User: The target is a bacterial metallo-beta-lactamase domain-containing protein: MKKEVLYDNGTIQWTVLARDPNKPESIIDTNEYIIQVGDESMLLDPGGMEIFPSVLSMVSEVIELSSIKAYLCSHQDPDIMSSLPMWMELTPNAKVYVSWLWNGFIAHFGYKFAPNLYPVPDEGMHVKLGDQHLQLIPAHYLHSSGNFHLFDPESKILFSGDVGAALLPNDADLYVSDFSSHIHYMQMFHQRWMPSNSAKDMWLARVRKLGVEMMCPQHGAIFRGDDVERFFDWFDALQVGKAQRLT

The starting nanobody, numbered sequentially along its chain, is: QVQLVETGGGLVQTGGSLRLSCKASGRSFRPYSMGWFRQAPGKERDFVAKIFWEIGMITYADSVKGRFTISRDNASNMVYLLMNNLKPEDTAVYYCAAEVFDIDDDLLSPLEDYWGQGTQVTVSS

The two are predicted to dock like this:
């Protein structure tokens, strides 16, 4: 598993834990993100149970576990949050941000989240971390019906969940190096998993206004510089909802 | 500013019942959440029950599930805690708490925490 500092201005720091060349071929790779402000930390999409020991080991090299004040789960999928009960045993006072839709579903993990639960309304909300305010951006139906991304106005980083996701070769770079060739690794996923062109259009209208300088998906490579706008333009033109068109 | 005032505390025997009330007053009130916490002597404040106001979702601590019921009255900005089958372990100061959006009707504004002064509940053996 590779860790890299994505941003650090002395006020807020972003670290990614990405692509494990030793992962079983039977599981999909995920990116885990750590946001630090002073003595407080937040994890974004902490990952599936299968990878928990590896993610815990890498997180412990970056931060003290007691600094973890919050988790964001962008949506309900097992590769996003099935390790969350283990994280909560280690950080019993941390807040859990997830769409209000999933409260009864995550109870099936067998952990009692009620004291820690911060259900996110469909319109979004902010999250305070240290003296910083992070924005939970609605991303419903991209692909989950209750789905949130996170925008950091200080760094201009957008955590985009499954939007921008790619299944890359083990030797691929952390950052997108050639957008045109990168399309090959992400197009089918977006066409098939994203059910609604309307949802895509509303998300694009929201995020284009934010001044995003780096887009961090939970799978694959990170978009920066001109590749952020190239992604927005590509996604804008893409017809999604492929399964609706089956004949 | 928002002010929270609790009423309804007191002394009750084991197996008894009490109903706590919390009235919110002040500027225009639109909470993200409102609910109850408790603090026993020498212990930290513990979660009891919460309503997520707009969502309508209710959560309880495991120790009170099935015995306590939280409810609200939107017209009067009131939150209630009906406590049934009380046990000595329920003895604590009970605090009303709210998380309120800083700017009315702006769900992307920061949350502010408000606390009441507390009301004593004592459950005798």
């Amino acid at each position: 598993m590779k860790k890299e500092v994505l941003y650090d201005n002395g006020t807020i720091q972003w670290t990614v834990l990405a692509r494990d060349p030793n992962k079983p071929e039977s599981i999909i790779d995920t990116n885990e993100y750590i946001i630090q402000v002073g003595d407080e930390s937040m994890l974004l999409d902490p990952g599936g149970m299968e990878i928990f020991p590896s993610v815990l080991s890498m997180v412990s090299e970056v931060i003290e576990l007691s600094s973890i004040k919050a988790y964001l789960c962008s949506h309900q999928d097992p590769d996003i949050m099935s390790s969350l009960p283990m994280w909560m045993e280690l950080t019993p006072n941390a807040k859990v941000y997830v769409s209000w839709l999933w409260n009864g579903f995550i109870a099936h993990f067998g952990y009692k989240f009620a004291p820690n639960l911060y259900p996110v309304p469909d319109e979004g909300m902010h999250v305070k971390l240290g003296d910083q305010h992070l924005q939970l951006i609605p991303a419903h139906y991209l692909h989950s019906s209750g789905n949130f991304h996170l925008f950091d106005p200080e760094s201009k980083i957008l955590f985009s969940g499954d939007v921008g996701a790619a299944l890359l070769p083990n030797d691929a770079d952390l950052y997108v190096s050639d957008f045109s060739s990168h399309i090959h690794y992400m197009q089918m996923f977006h066409q098939r998993w994203m059910p609604s062109n309307s949802a895509k259009d509303m998300w694009l209208a929201r995020v284009r206004k934010l001044g995003v300088e780096m887009m961090c998906p939970q799978h694959g490579a990170i978009f920066r510089g001109d590749d952020v706008e190239r992604f927005f333009d590509w996604f804008d033109a893409l017809q999604v909802g492929k399964a609706q068109r089956l004949t | 500013q928002v002010q929270l005032v609790e009423t309804g505390g007191g002394l009750v025997q084991t197996g008894g019942s009490l109903r706590l009330s919390c009235k919110a007053s002040g500027r225009s009130f639109r909470p993200y959440s409102m609910g109850w916490f408790r603090q026993a002597p020498g212990k930290e404040r513990d979660f009891v029950a919460k309503i997520f106001w707009e969502i309508g979702m209710i959560t309880y601590a495991d120790s009170v599930k099935g015995r306590f019921t939280i409810s609200r009255d939107n017209a009067s900005n009131m939150v209630y805690l009906l406590m049934n089958n009380l046990k000595p372990e329920d003895t604590a100061v009970y605090y009303c708490a709210a998380e309120v959006f800083d700017i009315d009707d702006d769900l992307l504004s920061p949350l502010e925490d408000y606390w009441g002064q507390g009301t004593q509940v004592t459950v005798s053996s």

Advisor: All structures and binding outcomes here are computed predictions rather than measurements.

User: Does Asp104Arg + Leu107Met improve complementarity with the target?

Advisor: Yes, predicted binding improves, and this mutant becomes the baseline. In CDR3, neither Asp104 nor Arg104 holds a steady contact, while residue 107 trades packing on the target's Glu123 for a graze of His126. These contacts don't explain the gain, and neither edit can be credited alone.

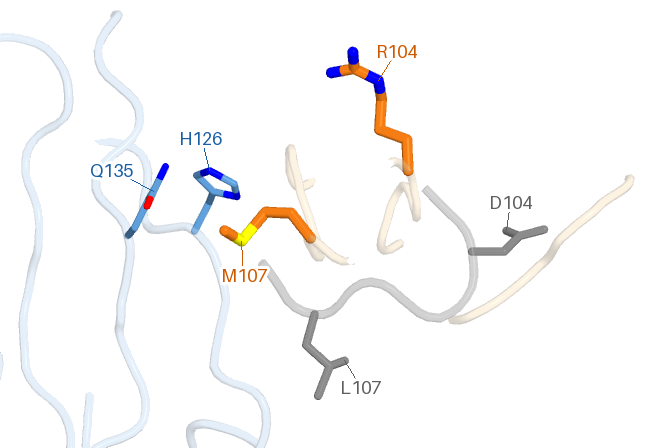
Asp104Arg + Leu107Met near His126 and Gln135, with old side chains gray, new ones orange and target residues blue. These views use one predicted model apiece and draw its polar contacts as dashes; the text counts only contacts that most of the models share.

User: Should I expect Tyr32Trp + Leu111Val to boost binding?

Advisor: No, expect a decline, so the baseline stays. In CDR1, tryptophan keeps tyrosine's packing on the target's Tyr118, Pro121 and Met125 but loses its hydrogen bond to the Pro119 backbone. In CDR3, Val111 gives up leucine's faint contact with His126. Either edit could be responsible.

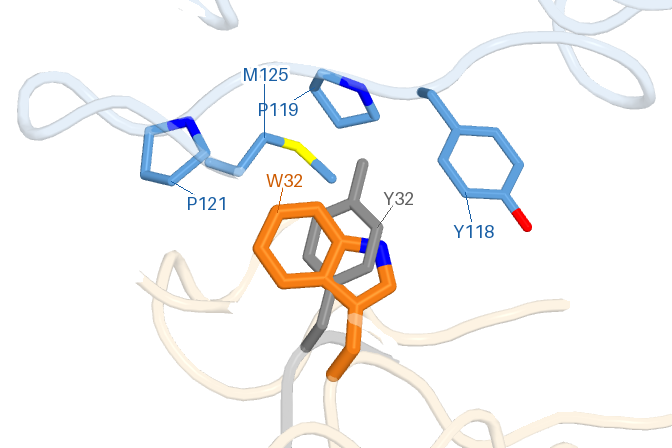
Tyr32Trp beside the target's Tyr118, Pro119, Pro121 and Met125.

User: Say whether Leu108Ile + Ser109Asn raises binding.

Advisor: It doesn't; the pair lowers predicted binding and is dropped. In CDR3, Leu108 rests on the target's Gly124 and Met125, whereas Ile108 packs and hydrogen-bonds at His126 instead. Asn109, like serine, only brushes His126. Isoleucine's branch near the backbone may fit poorly, though its effect isn't isolated.

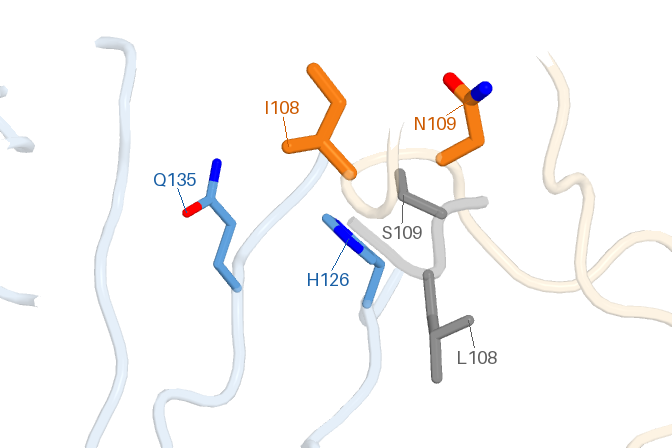
Leu108Ile + Ser109Asn near the target's His126 and Gln135.

User: Does Glu99Asp weaken binding?

Advisor: Yes, in the prediction it does, so Glu99 stays. Both acids at this CDR3 position only skim the target's Tyr118. The binder's Tyr32 loses Met125, while its Leu111 picks up Tyr118 and Met125. Shortening the side chain may unsettle neighboring packing, but the cause is unclear.

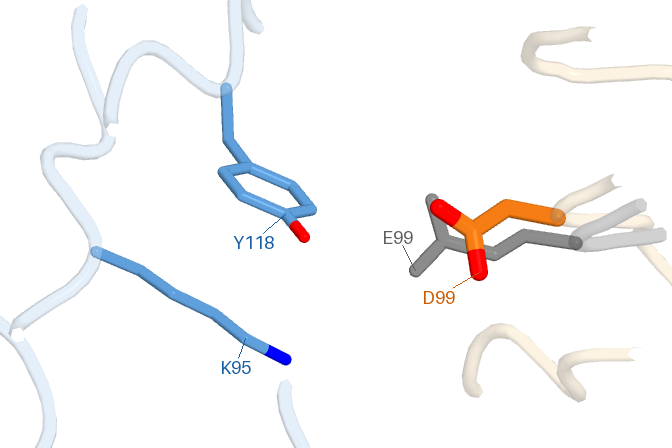
Glu99Asp with the target's Lys95 and Tyr118.

User: Which direction does affinity move with Tyr32Glu + Leu108Met?

Advisor: Nowhere; predicted affinity stays about level, and the baseline is kept. Glu32 loses the ring's packing and the hydrogen bond to the target's Pro119. Met108 exchanges packing on Gly124 and Met125 for a backbone hydrogen bond with His126. Elsewhere, the binder's Glu99 forms a salt bridge with Lys95 and its Arg104 meets His126 and His133, perhaps offsetting the losses.

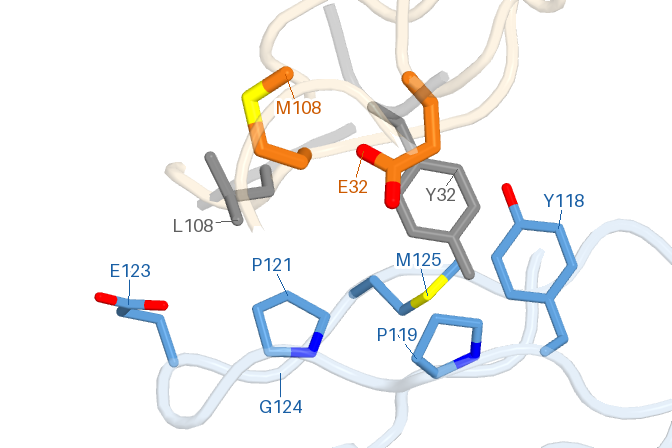
Tyr32Glu + Leu108Met among the target's Tyr118, Pro119, Gly124 and Met125.

User: Does Leu108Arg improve complementarity?

Advisor: No, predicted binding is essentially unchanged, so Leu108 stays. Arginine keeps the packing on the target's Met125 and adds a salt bridge to Glu123 and hydrogen bonds with Gly124 and His126. Its long stem may substitute for leucine, while the new polar contacts may only repay the cost of shedding water.

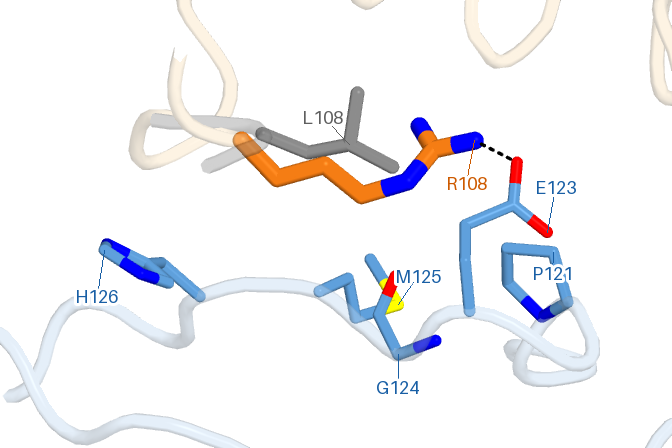
Leu108Arg beside the target's Glu123, Gly124, Met125 and His126.

User: Should I expect Phe52Ile to boost binding?

Advisor: No, a decline is predicted, and Phe52 is retained. Both side chains pack from CDR2 onto the target's Pro119, but a flat aromatic face probably covers the proline ring better. The binder's Tyr32 also loses Met125, though its Lys50 gains a hydrogen bond to the Pro115 backbone.

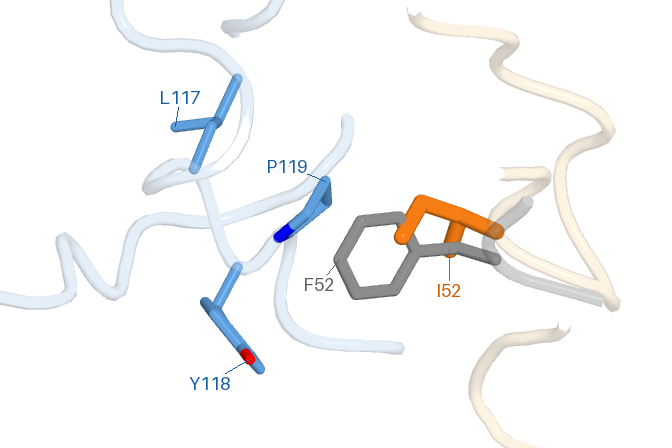
Phe52Ile against the target's Leu117, Tyr118 and Pro119.

User: Say whether Ser109Tyr raises binding.

Advisor: It does in the prediction, and this mutant is the new baseline. Serine hardly reaches the target's His126, whereas tyrosine packs on both His126 and His133 and hydrogen-bonds to His133. A ring tipped with a hydroxyl seems well suited to these strand histidines. Nearby, the binder's Asp105 gains a hydrogen bond to His126, and its Met107 settles on Gly124 and Met125.

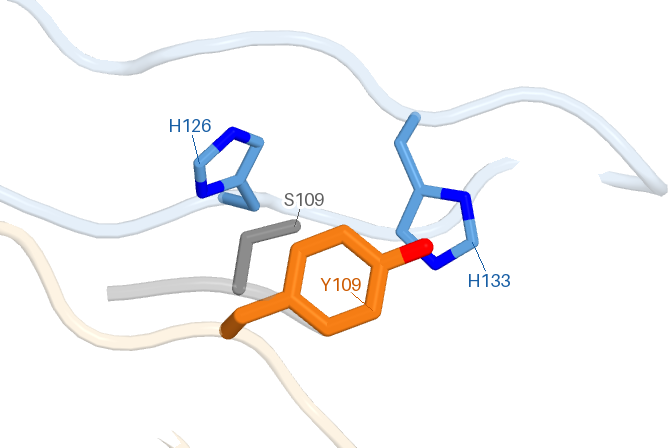
Ser109Tyr with the target's His126 and His133.

User: Does Tyr109Asp weaken binding?

Advisor: Yes, predicted binding falls sharply, so Tyr109 stays. Aspartate loses the target's His133 and only grazes His126. The contacts just gained by the binder's Asp105 and Met107 vanish too, suggesting that the ring helps seat this whole stretch of CDR3.

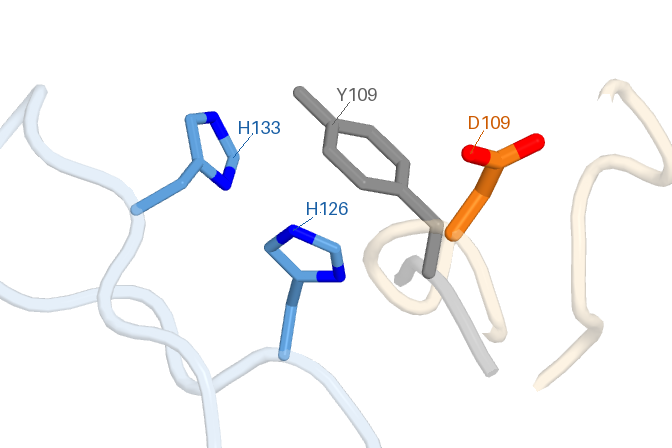
Tyr109Asp with the target's His126 and His133.

User: Which direction does affinity move with Leu108Ser?

Advisor: Steeply downward in the prediction, and the edit is discarded. In this baseline, Leu108 packs on the target's Pro121 and Met125 and makes backbone hydrogen bonds with Gly124 and His126. Serine keeps only a bond to His126. Since arginine is tolerated here, the likely problem is losing a sizeable side chain that covers Met125.

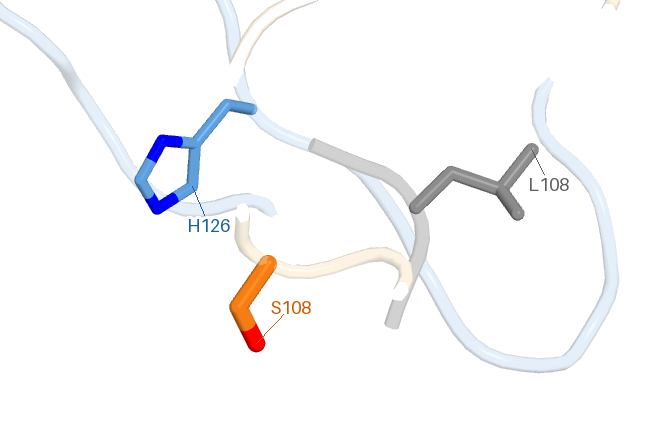
Leu108Ser near the target's His126.

User: Does Arg104Gly improve complementarity?

Advisor: No, predicted binding worsens greatly, so Arg104 stays. Arginine only brushes the target's His126, and glycine holds no steady contact. So small a direct loss can't explain the drop. Glycine may loosen CDR3, as the binder's Asp105 loses its bond to His126 and its Glu99 stops packing on Tyr118.

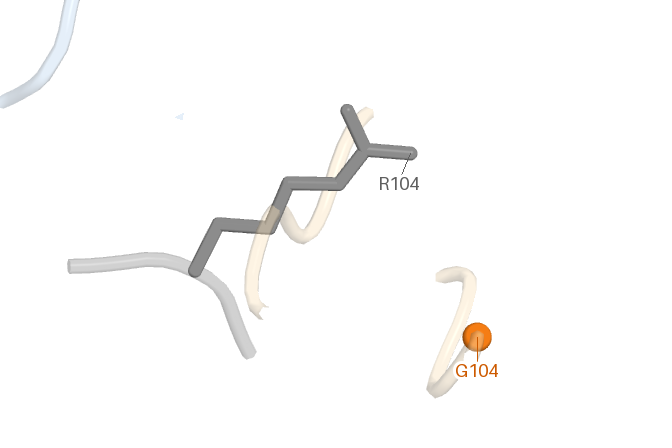
Arg104Gly, with no target residue close enough to draw.

User: Should I expect Arg104Gln to boost binding?

Advisor: No, expect little change, and the baseline stands. In place of arginine's light touch, Gln104 hydrogen-bonds through its backbone to the target's His126, while the binder's Asp105 loses its bond there. Positive charge at 104 thus seems dispensable, provided a long polar side chain remains.

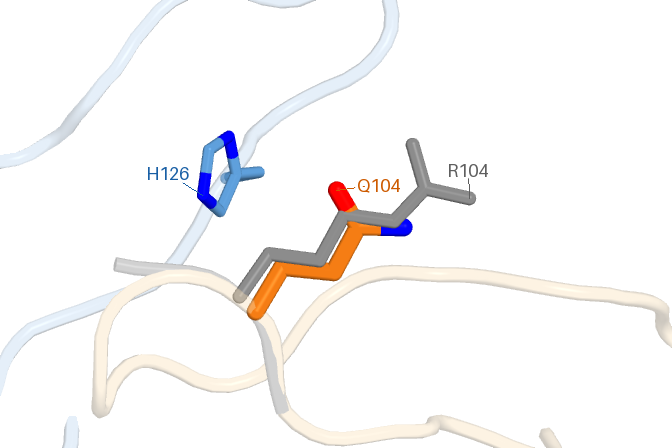
Arg104Gln beside the target's His126.

User: Say whether Ile58Gln + Pro110Lys raises binding.

Advisor: It doesn't; predicted binding drops steeply, and neither edit is kept. Residue 58, in CDR2, has no steady contact before or after. In CDR3, Lys110 packs on the target's His126 and His133 as proline does, but the pose shifts and the binder's Asp105 and Met107 lose hold of His126. Proline's rigidity may brace the loop, though Gln58 could also contribute.

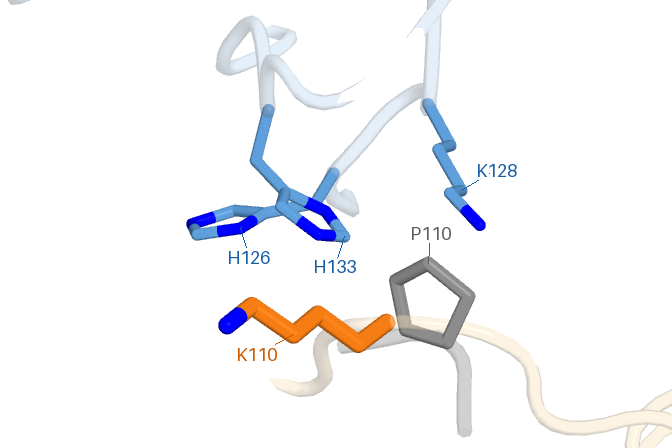
Pro110Lys near the target's His126, Lys128 and His133.

User: Does Tyr32Arg + Phe52Tyr weaken binding?

Advisor: Yes, predicted binding is far weaker, so the baseline holds. Tyr32 packs on the target's Tyr118 and Met125 and hydrogen-bonds to Pro119, which Phe52 also covers. The mutant has no reliable placement, so its contacts are unknown. Added charge or an extra hydroxyl could disturb this largely nonpolar patch, but the effects can't be separated.

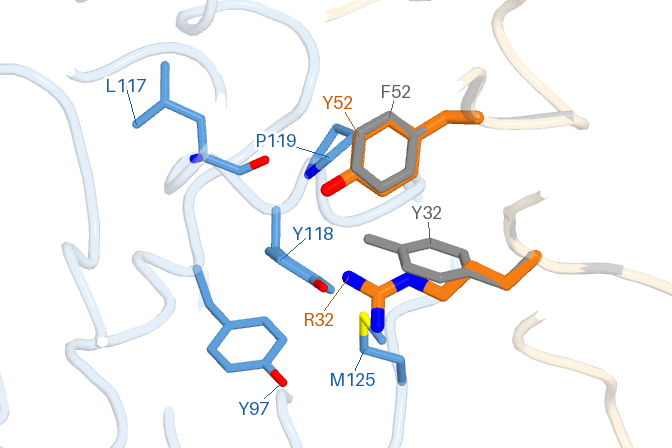
Tyr32Arg + Phe52Tyr laid onto the baseline's pose, near the target's Tyr118, Pro119 and Met125.

User: Which direction does affinity move with Phe101Val?

Advisor: Upward in the prediction, making this mutant the baseline. In CDR3, Phe101 packs on the target's Met125, whereas valine makes no steady contact, and the binder's Leu108 loses its backbone bond with Gly124. Lost contacts don't explain a gain; possibly the smaller side chain relieves crowding.

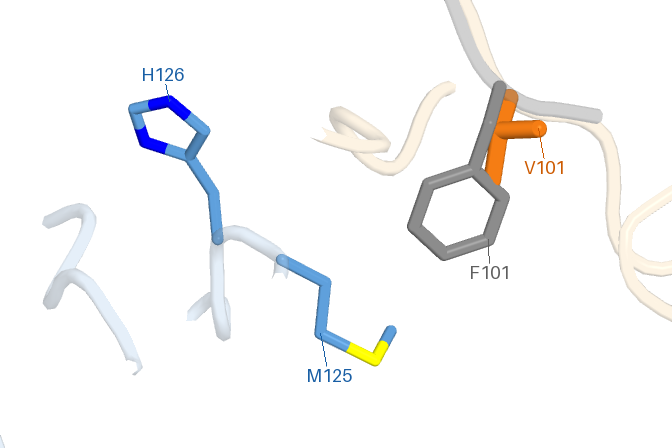
Phe101Val near the target's Met125 and His126.

User: Does Asp105Tyr improve complementarity?

Advisor: No, predicted binding worsens greatly, and Asp105 stays. This CDR3 aspartate hydrogen-bonds to the target's His126, while tyrosine finds no steady partner. The pose shifts, breaking the salt bridge from the binder's Glu99 to Lys95 and bringing its Glu54 near the like-charged Glu123. A small hydrogen-bond acceptor seems to fit better than a bulky ring.

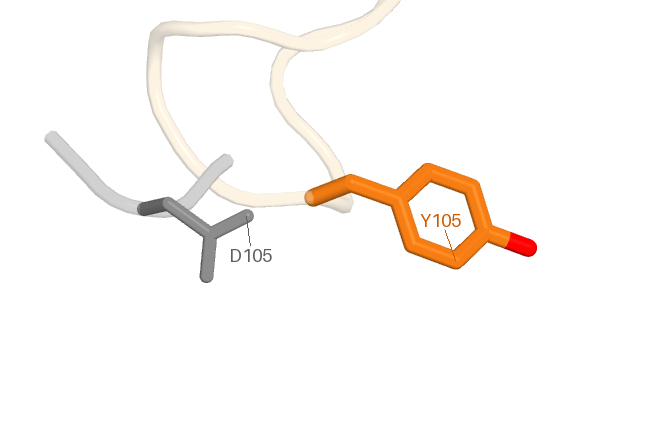
Asp105Tyr, with no target residue close enough to draw.

User: Which design is best overall, and what does this target want?

Advisor: The best carries Phe101Val + Asp104Arg + Leu107Met + Ser109Tyr, with a confidently modelled interface and far better predicted binding than the start: QVQLVETGGGLVQTGGSLRLSCKASGRSFRPYSMGWFRQAPGKERDFVAKIFWEIGMITYADSVKGRFTISRDNASNMVYLLMNNLKPEDTAVYYCAAEVVDIRDDMLYPLEDYWGQGTQVTVSS

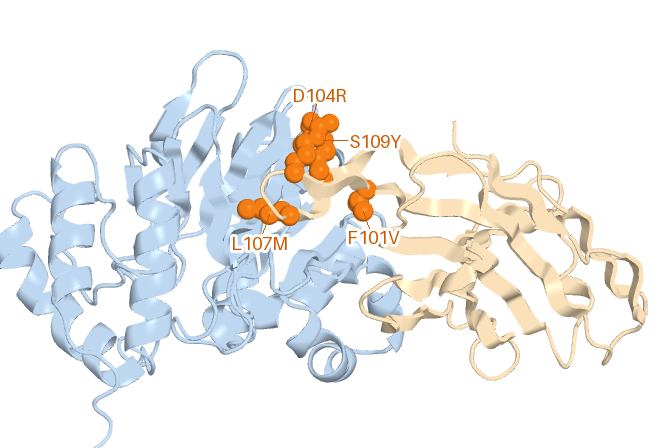
The final complex, target pale blue and binder pale orange, with side chains that differ from the start as orange spheres.

The predictions favor covering two adjoining target patches. At Tyr118 and Pro119, they favor the binder's aromatic Phe52 and glutamate over aspartate at 99, which reaches Lys95 in the final model. Tyr32 packs here too, although it is only changed alongside other edits, once without net cost. The binder's nonpolar Ile55 and Met57 also rest on Pro119 but are untested.

Along the target's Met125, His126 and His133, the predictions favor tyrosine at binder position 109, a sizeable side chain such as leucine or arginine at 108, aspartate at 105 and a long polar residue at 104. Valine is preferred to phenylalanine at 101. Met107 and Pro110 line this patch, though their individual value is unresolved.

The predictions argue against glycine at 104, tyrosine at 105, serine at 108, aspartate at 109 and isoleucine at 52. They also caution against adding contacts for their own sake: a new salt bridge to the target's Glu123 brings no predicted gain, while trimming the binder's Phe101 does.